The binder covers a surface of a DUF6848 domain-containing protein from Eubacteriales. This surface combines a lysine-rich N-terminal loop, strands with both acidic and hydrophobic side chains, and an acidic helix with its adjoining loop.

Target sequence: MKKKYTGNGQKIYTITNTVAVDDDTEEEFTFLFRKPKPASYDRYVKTISNSASKASKTFAFDNIIDEQRDELKDTLEEYPAMAISLADKLLRMLGLADTTSVKKL

Starting design, a helical minibinder of 90 residues: SELEKKIEGLSFLEGLEFMVESLEEGDIDTLIKALDHFKDHPLLKRKYKHIKAYVIKLAEADPDSKEAGNLFEVIKVDLQNLIKRAKRQQ

Folding the sequences together gives this model.
Amino acid sequence: MKKKYTGNGQKIYTITNTVAVDDDTEEEFTFLFRKPKPASYDRYVKTISNSASKASKTFAFDNIIDEQRDELKDTLEEYPAMAISLADKLLRMLGLADTTSVKKL
Amino acid sequence: SELEKKIEGLSFLEGLEFMVESLEEGDIDTLIKALDHFKDHPLLKRKYKHIKAYVIKLAEADPDSKEAGNLFEVIKVDLQNLIKRAKRQQ
């Protein structure tokens, strides 16, 4: 039976991380996130100095689409440092830049 | 069946492309059959559990729902990334 899927979500961003599984093998992990709201960012900022690992994990779970919470949980159990990479990419959605330029007008 | 014979004749890359086509047509039964056929392929086996769970949830969801839209997108992105990886190995 064929169905027409017309559901449309809010704006969702794709984050892909690549992890070396062994010397010759890499795995790609793709997660869909909402753009973080100010409250989620504020929580991250307030908690990061206490535990970067926990703050990053919480930030990711705040913003992952509901349907991927189980996959995120499983992935972070195996690759806990990915939480830090995900948090960095979420910050980039909020304006964190690699380089900043100042133009004199 | 005719469907099963068609799937058995597909390469892994052709199978992935057929899975995307089935998803886009909303033919979930065909998608599941193709996914199950390739479940032990080295590129798919580590992702199979989660992709299949998404497909089953999509089949159960209201097609007009936000949940269905999210699941559709997750499945599509996962399959397209596998296609990209499969092409790199050619």

All structures and outcomes here are computed, and none has been tested experimentally.

## Mutant 1

What does Y54Q/S65L do to the starting design?

Result: It ranks lower. Binder Tyr54 lies against target Gln68 and Glu71 and hydrogen-bonds to the latter, whereas glutamine only grazes target Glu67. Position 65 stays marginal, so losing the ring is the likelier cause.

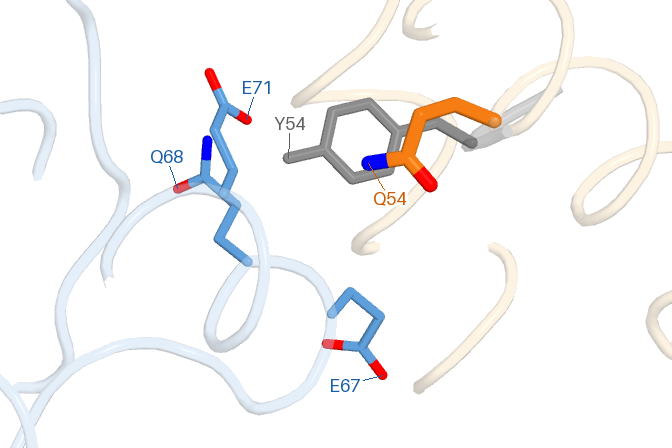
Y54Q near target Glu67, Gln68 and Glu71, with the old side chain gray, the new one orange and target residues blue. In every panel, a dashed line is a polar contact in that particular model; some don't hold up in repeat predictions, and the text doesn't count them.

## Mutant 2

How does Y54I/V77I fare?

Result: It ranks far below the start. Binder Ile77 keeps valine's contact with target Thr30, but binder Ile54 hardly reaches target Glu71. Hydrophobicity alone seems a poor replacement for tyrosine's reach and hydroxyl.

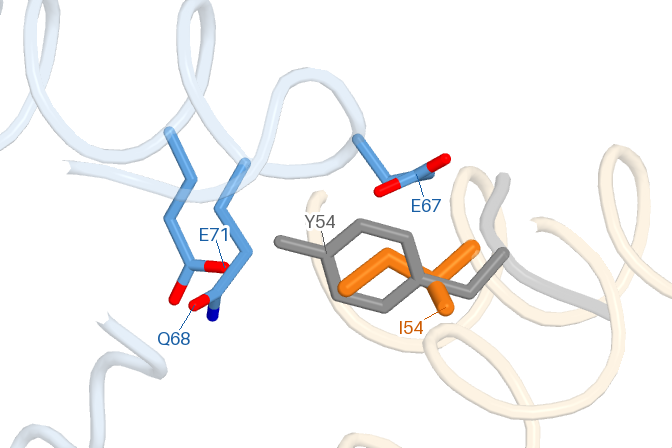
Y54I near target Glu67, Gln68 and Glu71.

## Mutant 3

What follows from P63M/V74Y?

Result: It is predicted to impair binding severely. The methionine adds contact with target Lys4, and the tyrosine with target Thr30 and Leu32. However, binder His50 loses target Asp74 and binder Tyr54 loses target Gln68, suggesting that added bulk disturbs the neighbouring helix.

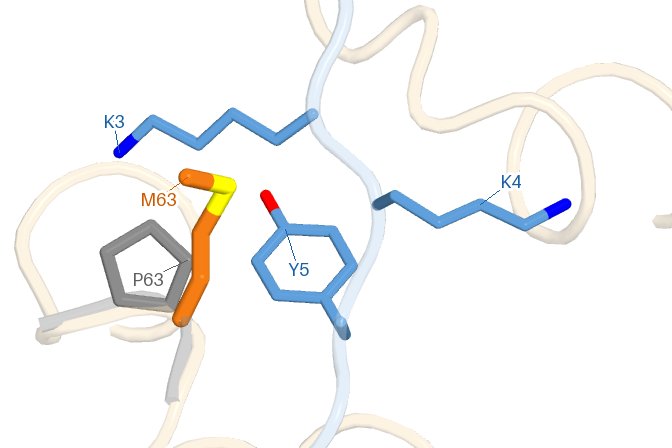
P63M beside target Lys3, Lys4 and Tyr5.

## Mutant 4

Where does H50R/N70Y rank?

Result: Lower than the start. Binder Tyr70 retains asparagine's contacts and adds target Ile12, but binder Arg50 trades histidine's partners, target Glu71 and Asp74, for Glu67. The binder shifts, and either substitution could be responsible.

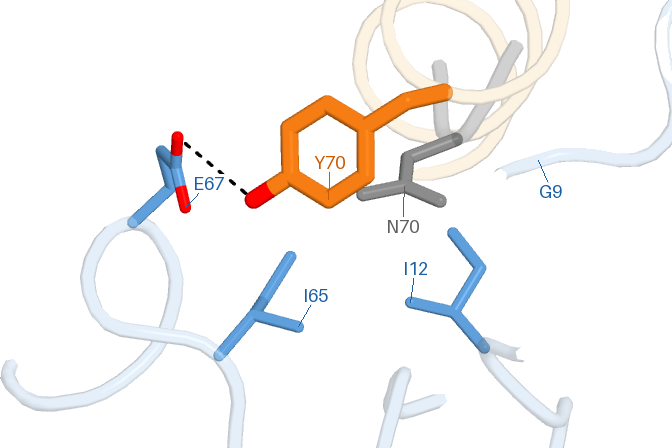
N70Y among target Gly9, Ile12, Ile65 and Glu67.

## Mutant 5

What is the effect of K66E/E73L?

Result: It is predicted to improve binding and becomes the running best. Binder position 66 exchanges a hydrogen bond to target Gln10 for a salt bridge with target Arg34. Binder Leu73 touches target Ile12 as well as Leu32, a hydrophobic patch that plausibly suits leucine better than glutamate. Either change may supply the gain.

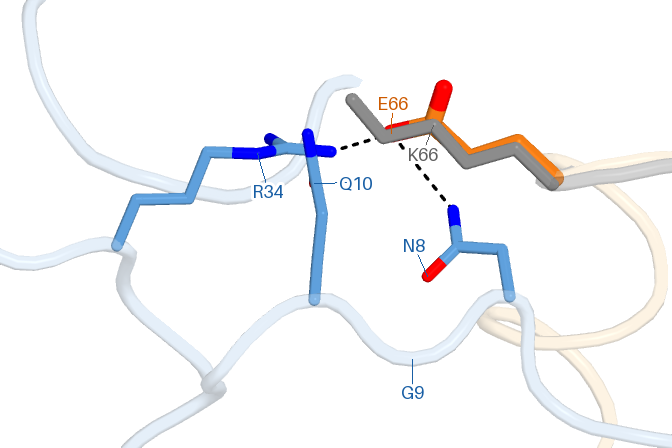
K66E with target Asn8, Gly9, Gln10 and Arg34.

## Mutant 6

How does R46Y/F72L compare with the running best?

Result: It ranks lower. Binder Leu72 still meets target Tyr5, but replacing binder Arg46 removes a salt bridge to target Glu78 and a hydrogen bond to target Tyr79. Positive charge probably suits this acidic patch.

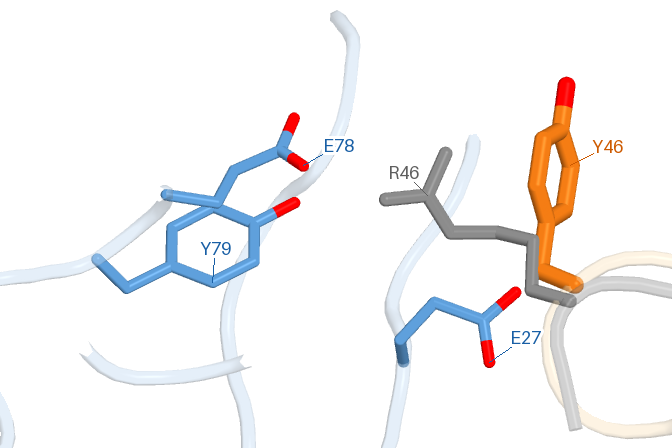
R46Y near target Glu27, Glu78 and Tyr79.

## Mutant 7

What happens with D27W/N70L/L71H/F72V?

Result: It is predicted to be highly damaging. The original residues contact target Lys2, Tyr5, Ile65 and Glu67. The mutant cannot be placed reliably, so contacts cannot identify the cause.

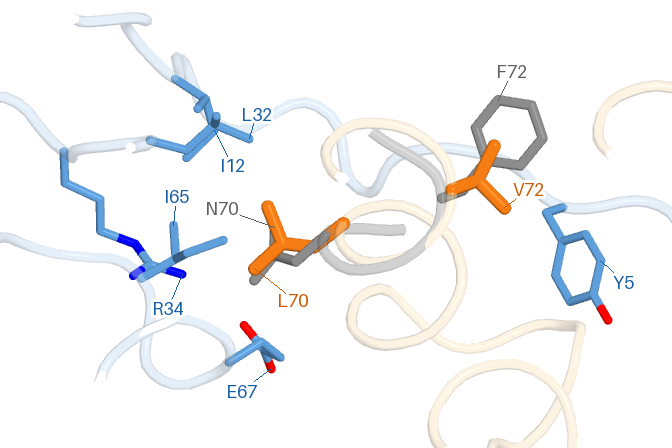
N70L and F72V, overlaid on the earlier pose, near target Tyr5, Ile65 and Glu67.

## Mutant 8

How does I28M/G69S fare?

Result: It is predicted to be tolerated, ranking about level, and is not kept. Unlike glycine, binder Ser69 hydrogen-bonds to the backbone of target Thr6 and Asn8, while binder Met28 loses most of isoleucine's contact with target Tyr5. The effects may cancel.

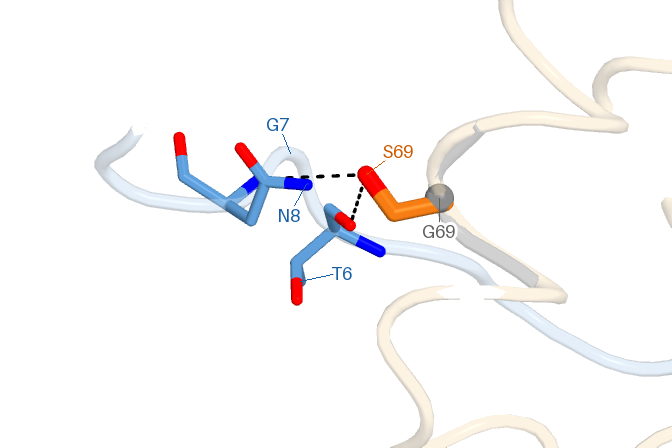
G69S beside target Thr6, Gly7 and Asn8.

## Mutant 9

What does D64N/Q89A do?

Result: The rank is essentially unchanged, and the running best stays. Neither original residue holds a steady target contact here, and binder Asn64 only brushes target Thr6.

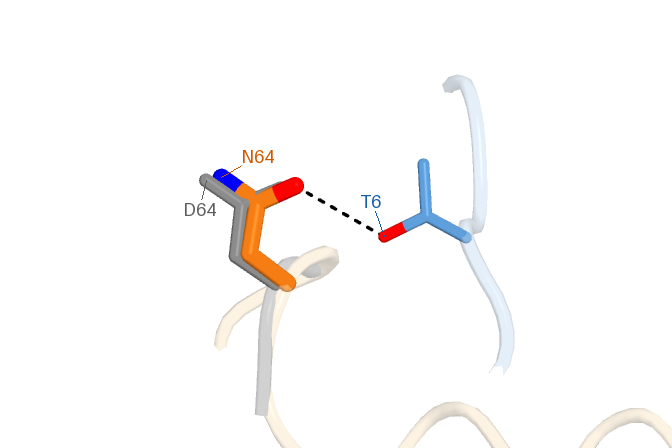
D64N beside target Thr6.

## Mutant 10

Where does Y54H/E67N/N70R/L71R rank?

Result: Far lower. All four new residues contact target Glu67, binder Asn67 by a hydrogen bond and binder Arg70 by a salt bridge. Yet Arg70 approaches the like-charged target Arg34, which loses its bridge to binder Glu66, and binder Tyr54's contacts disappear. These costs may outweigh the gains.

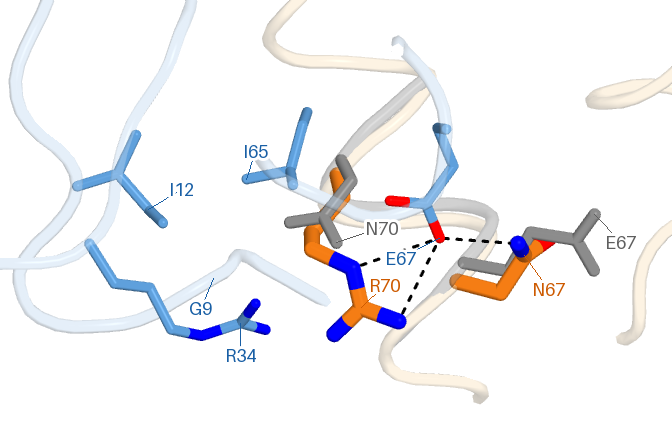
N70R and E67N near target Arg34, Ile65 and Glu67.

## Mutant 11

What follows from L58Q/L71V?

Result: It is predicted to impair binding. Binder Val71 still meets target Glu67, but binder Gln58 gives up leucine's contact with target Tyr5, and binder residues 26 to 28 also lose their hold on that loop. A polar residue may loosen the cluster around the ring.

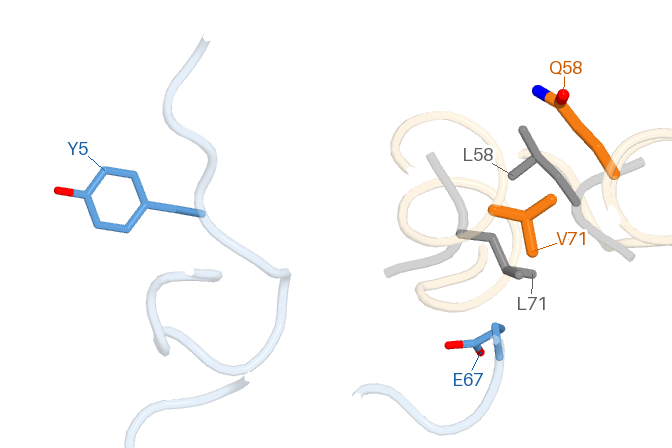
L71V and L58Q with target Tyr5 and Glu67.

## Mutant 12

What is the effect of G69S/F72M?

Result: It ranks higher and becomes the running best. Binder Ser69 rests against target Gly7 and Asn8, in a loop that glycine only skims, and binder Met72 keeps phenylalanine's contact with target Tyr5. Binder Pro63 and Asp64 regain hydrogen bonds to this loop, although the bridge to target Arg34 is lost. Since I28M/G69S ranks level, serine cannot be given sole credit.

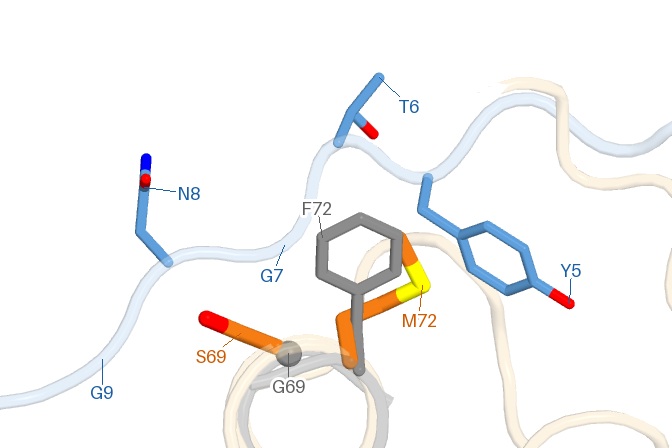
G69S and F72M along target Tyr5 to Gly9.

## Mutant 13

How does G26I/N81Y/R85N/R88Y compare?

Result: It ranks far lower. Binder Arg85 and Arg88 give up salt bridges to target Glu27 and Glu28, and binder position 26 loses its backbone hydrogen bond to target Lys3. Binder Tyr81 bonds to target Thr16 instead of Thr30. The binder shifts, perhaps because several anchors go together.

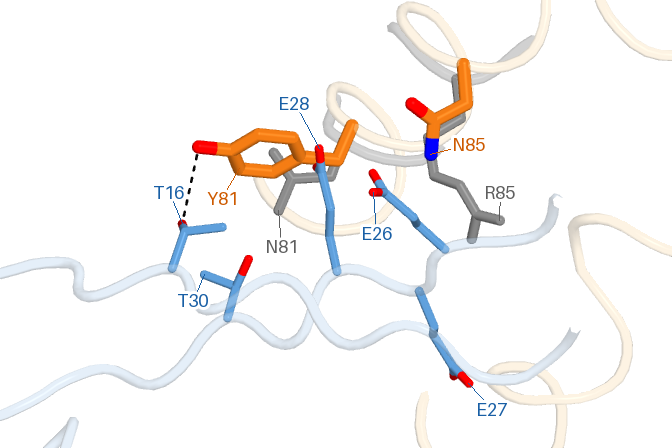
N81Y and R85N near target Thr16, Glu27, Glu28 and Thr30.

## Mutant 14

What happens with D29E/D64N?

Result: It is predicted to be tolerated, without gain, and is not kept. Binder position 29 still grazes target Met1, and binder Asn64 preserves the hydrogen bond to target Thr6, which apparently needs no charge.

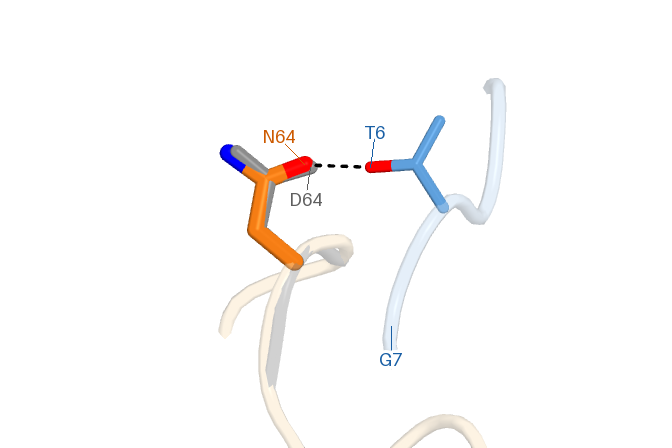
D64N beside target Thr6 and Gly7.

## Mutant 15

What does D64N/V74A do?

Result: It is predicted to be damaging. Binder Asn64 again bonds to target Thr6, and its tolerance in other mutants points to V74A. Alanine appears too small to reproduce valine's fit against target Gln68.

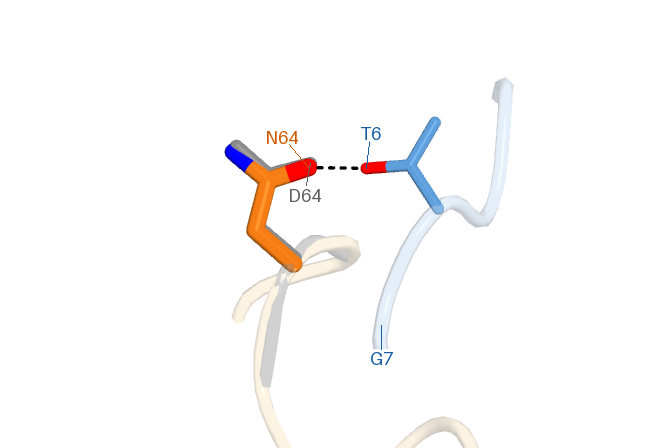
D64N with target Thr6 and Gly7.

## Mutant 16

Where does E25W/N70V/L71H/N81E rank?

Result: Far below the running best. It replaces side chains that form a salt bridge with target Lys2 and hydrogen bonds with target Glu67 and Thr30. No dependable pose emerges, so the new contacts are unknown.

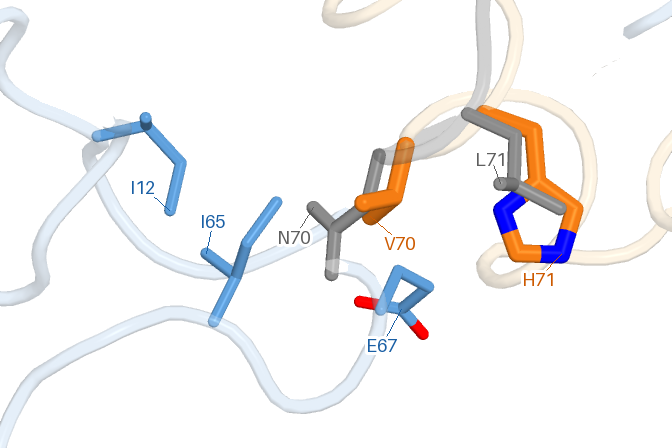
N70V and L71H, overlaid on the earlier pose, near target Ile12, Ile65 and Glu67.

## Mutant 17

How does S11T/D29E/I56V/D78S fare?

Result: It is predicted to be advantageous and becomes the running best. Binder positions 11 and 56 have no steady target contact, and position 29 still only brushes target Met1. D78S removes a negative charge near target Glu71, so reduced repulsion is plausible, though no mutant isolates it.

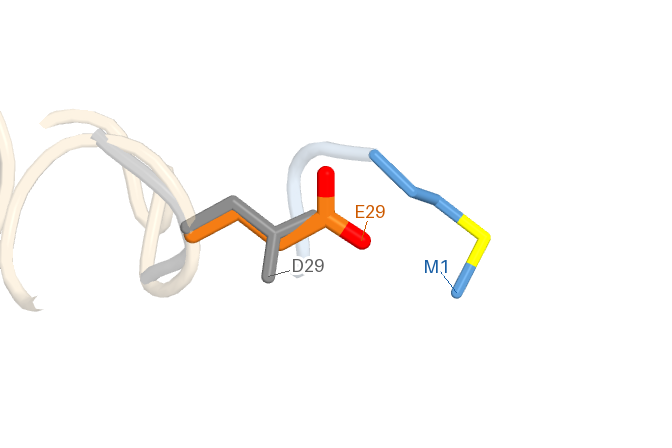
D29E beside target Met1.

## The overall best and its lessons

Mutant 17 is the overall best and ranks far above the start, with a confidently predicted interface. It carries S11T/D29E/I56V/K66E/G69S/F72M/E73L/D78S.

Final sequence: SELEKKIEGLTFLEGLEFMVESLEEGDIETLIKALDHFKDHPLLKRKYKHIKAYVVKLAEADPDSEEASNLMLVIKVSLQNLIKRAKRQQ

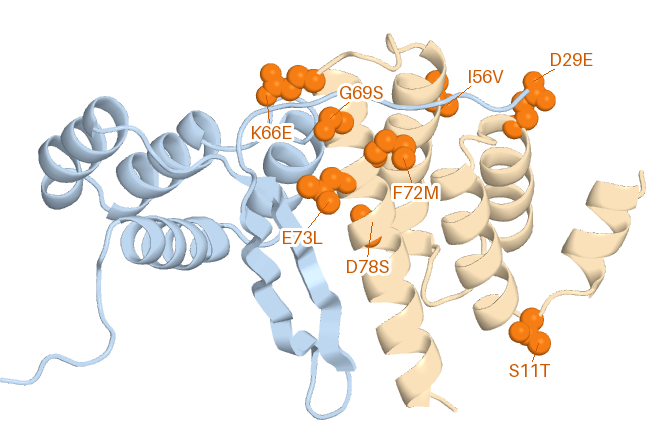
The final complex, with the target pale blue, the binder pale orange and side chains that differ from the start as orange spheres.

At the target's N-terminal loop, the predictions favor surrounding Tyr5 with hydrophobic side chains, here binder Ile28, Leu58, Pro63 and Met72. Binder Gly26 and the small Ser69 lie along this loop, and binder Glu25 pairs with target Lys2. Nearby, they favor nonpolar binder Leu73 against target Ile12 and Leu32, and medium-sized binder Val74 against target Gln68.

Facing the target's acidic residues, they favor the hydrogen-bond donors His50, Tyr54 and Asn70 on the binder, its basic Arg46, Lys47 and Arg88, and possibly a neutral position 78. Because substitutions come in groups, these assignments are inferences. The predictions argue against replacing binder Tyr54 or Asn70, making position 58 polar, greatly resizing position 74, or removing the interface arginines.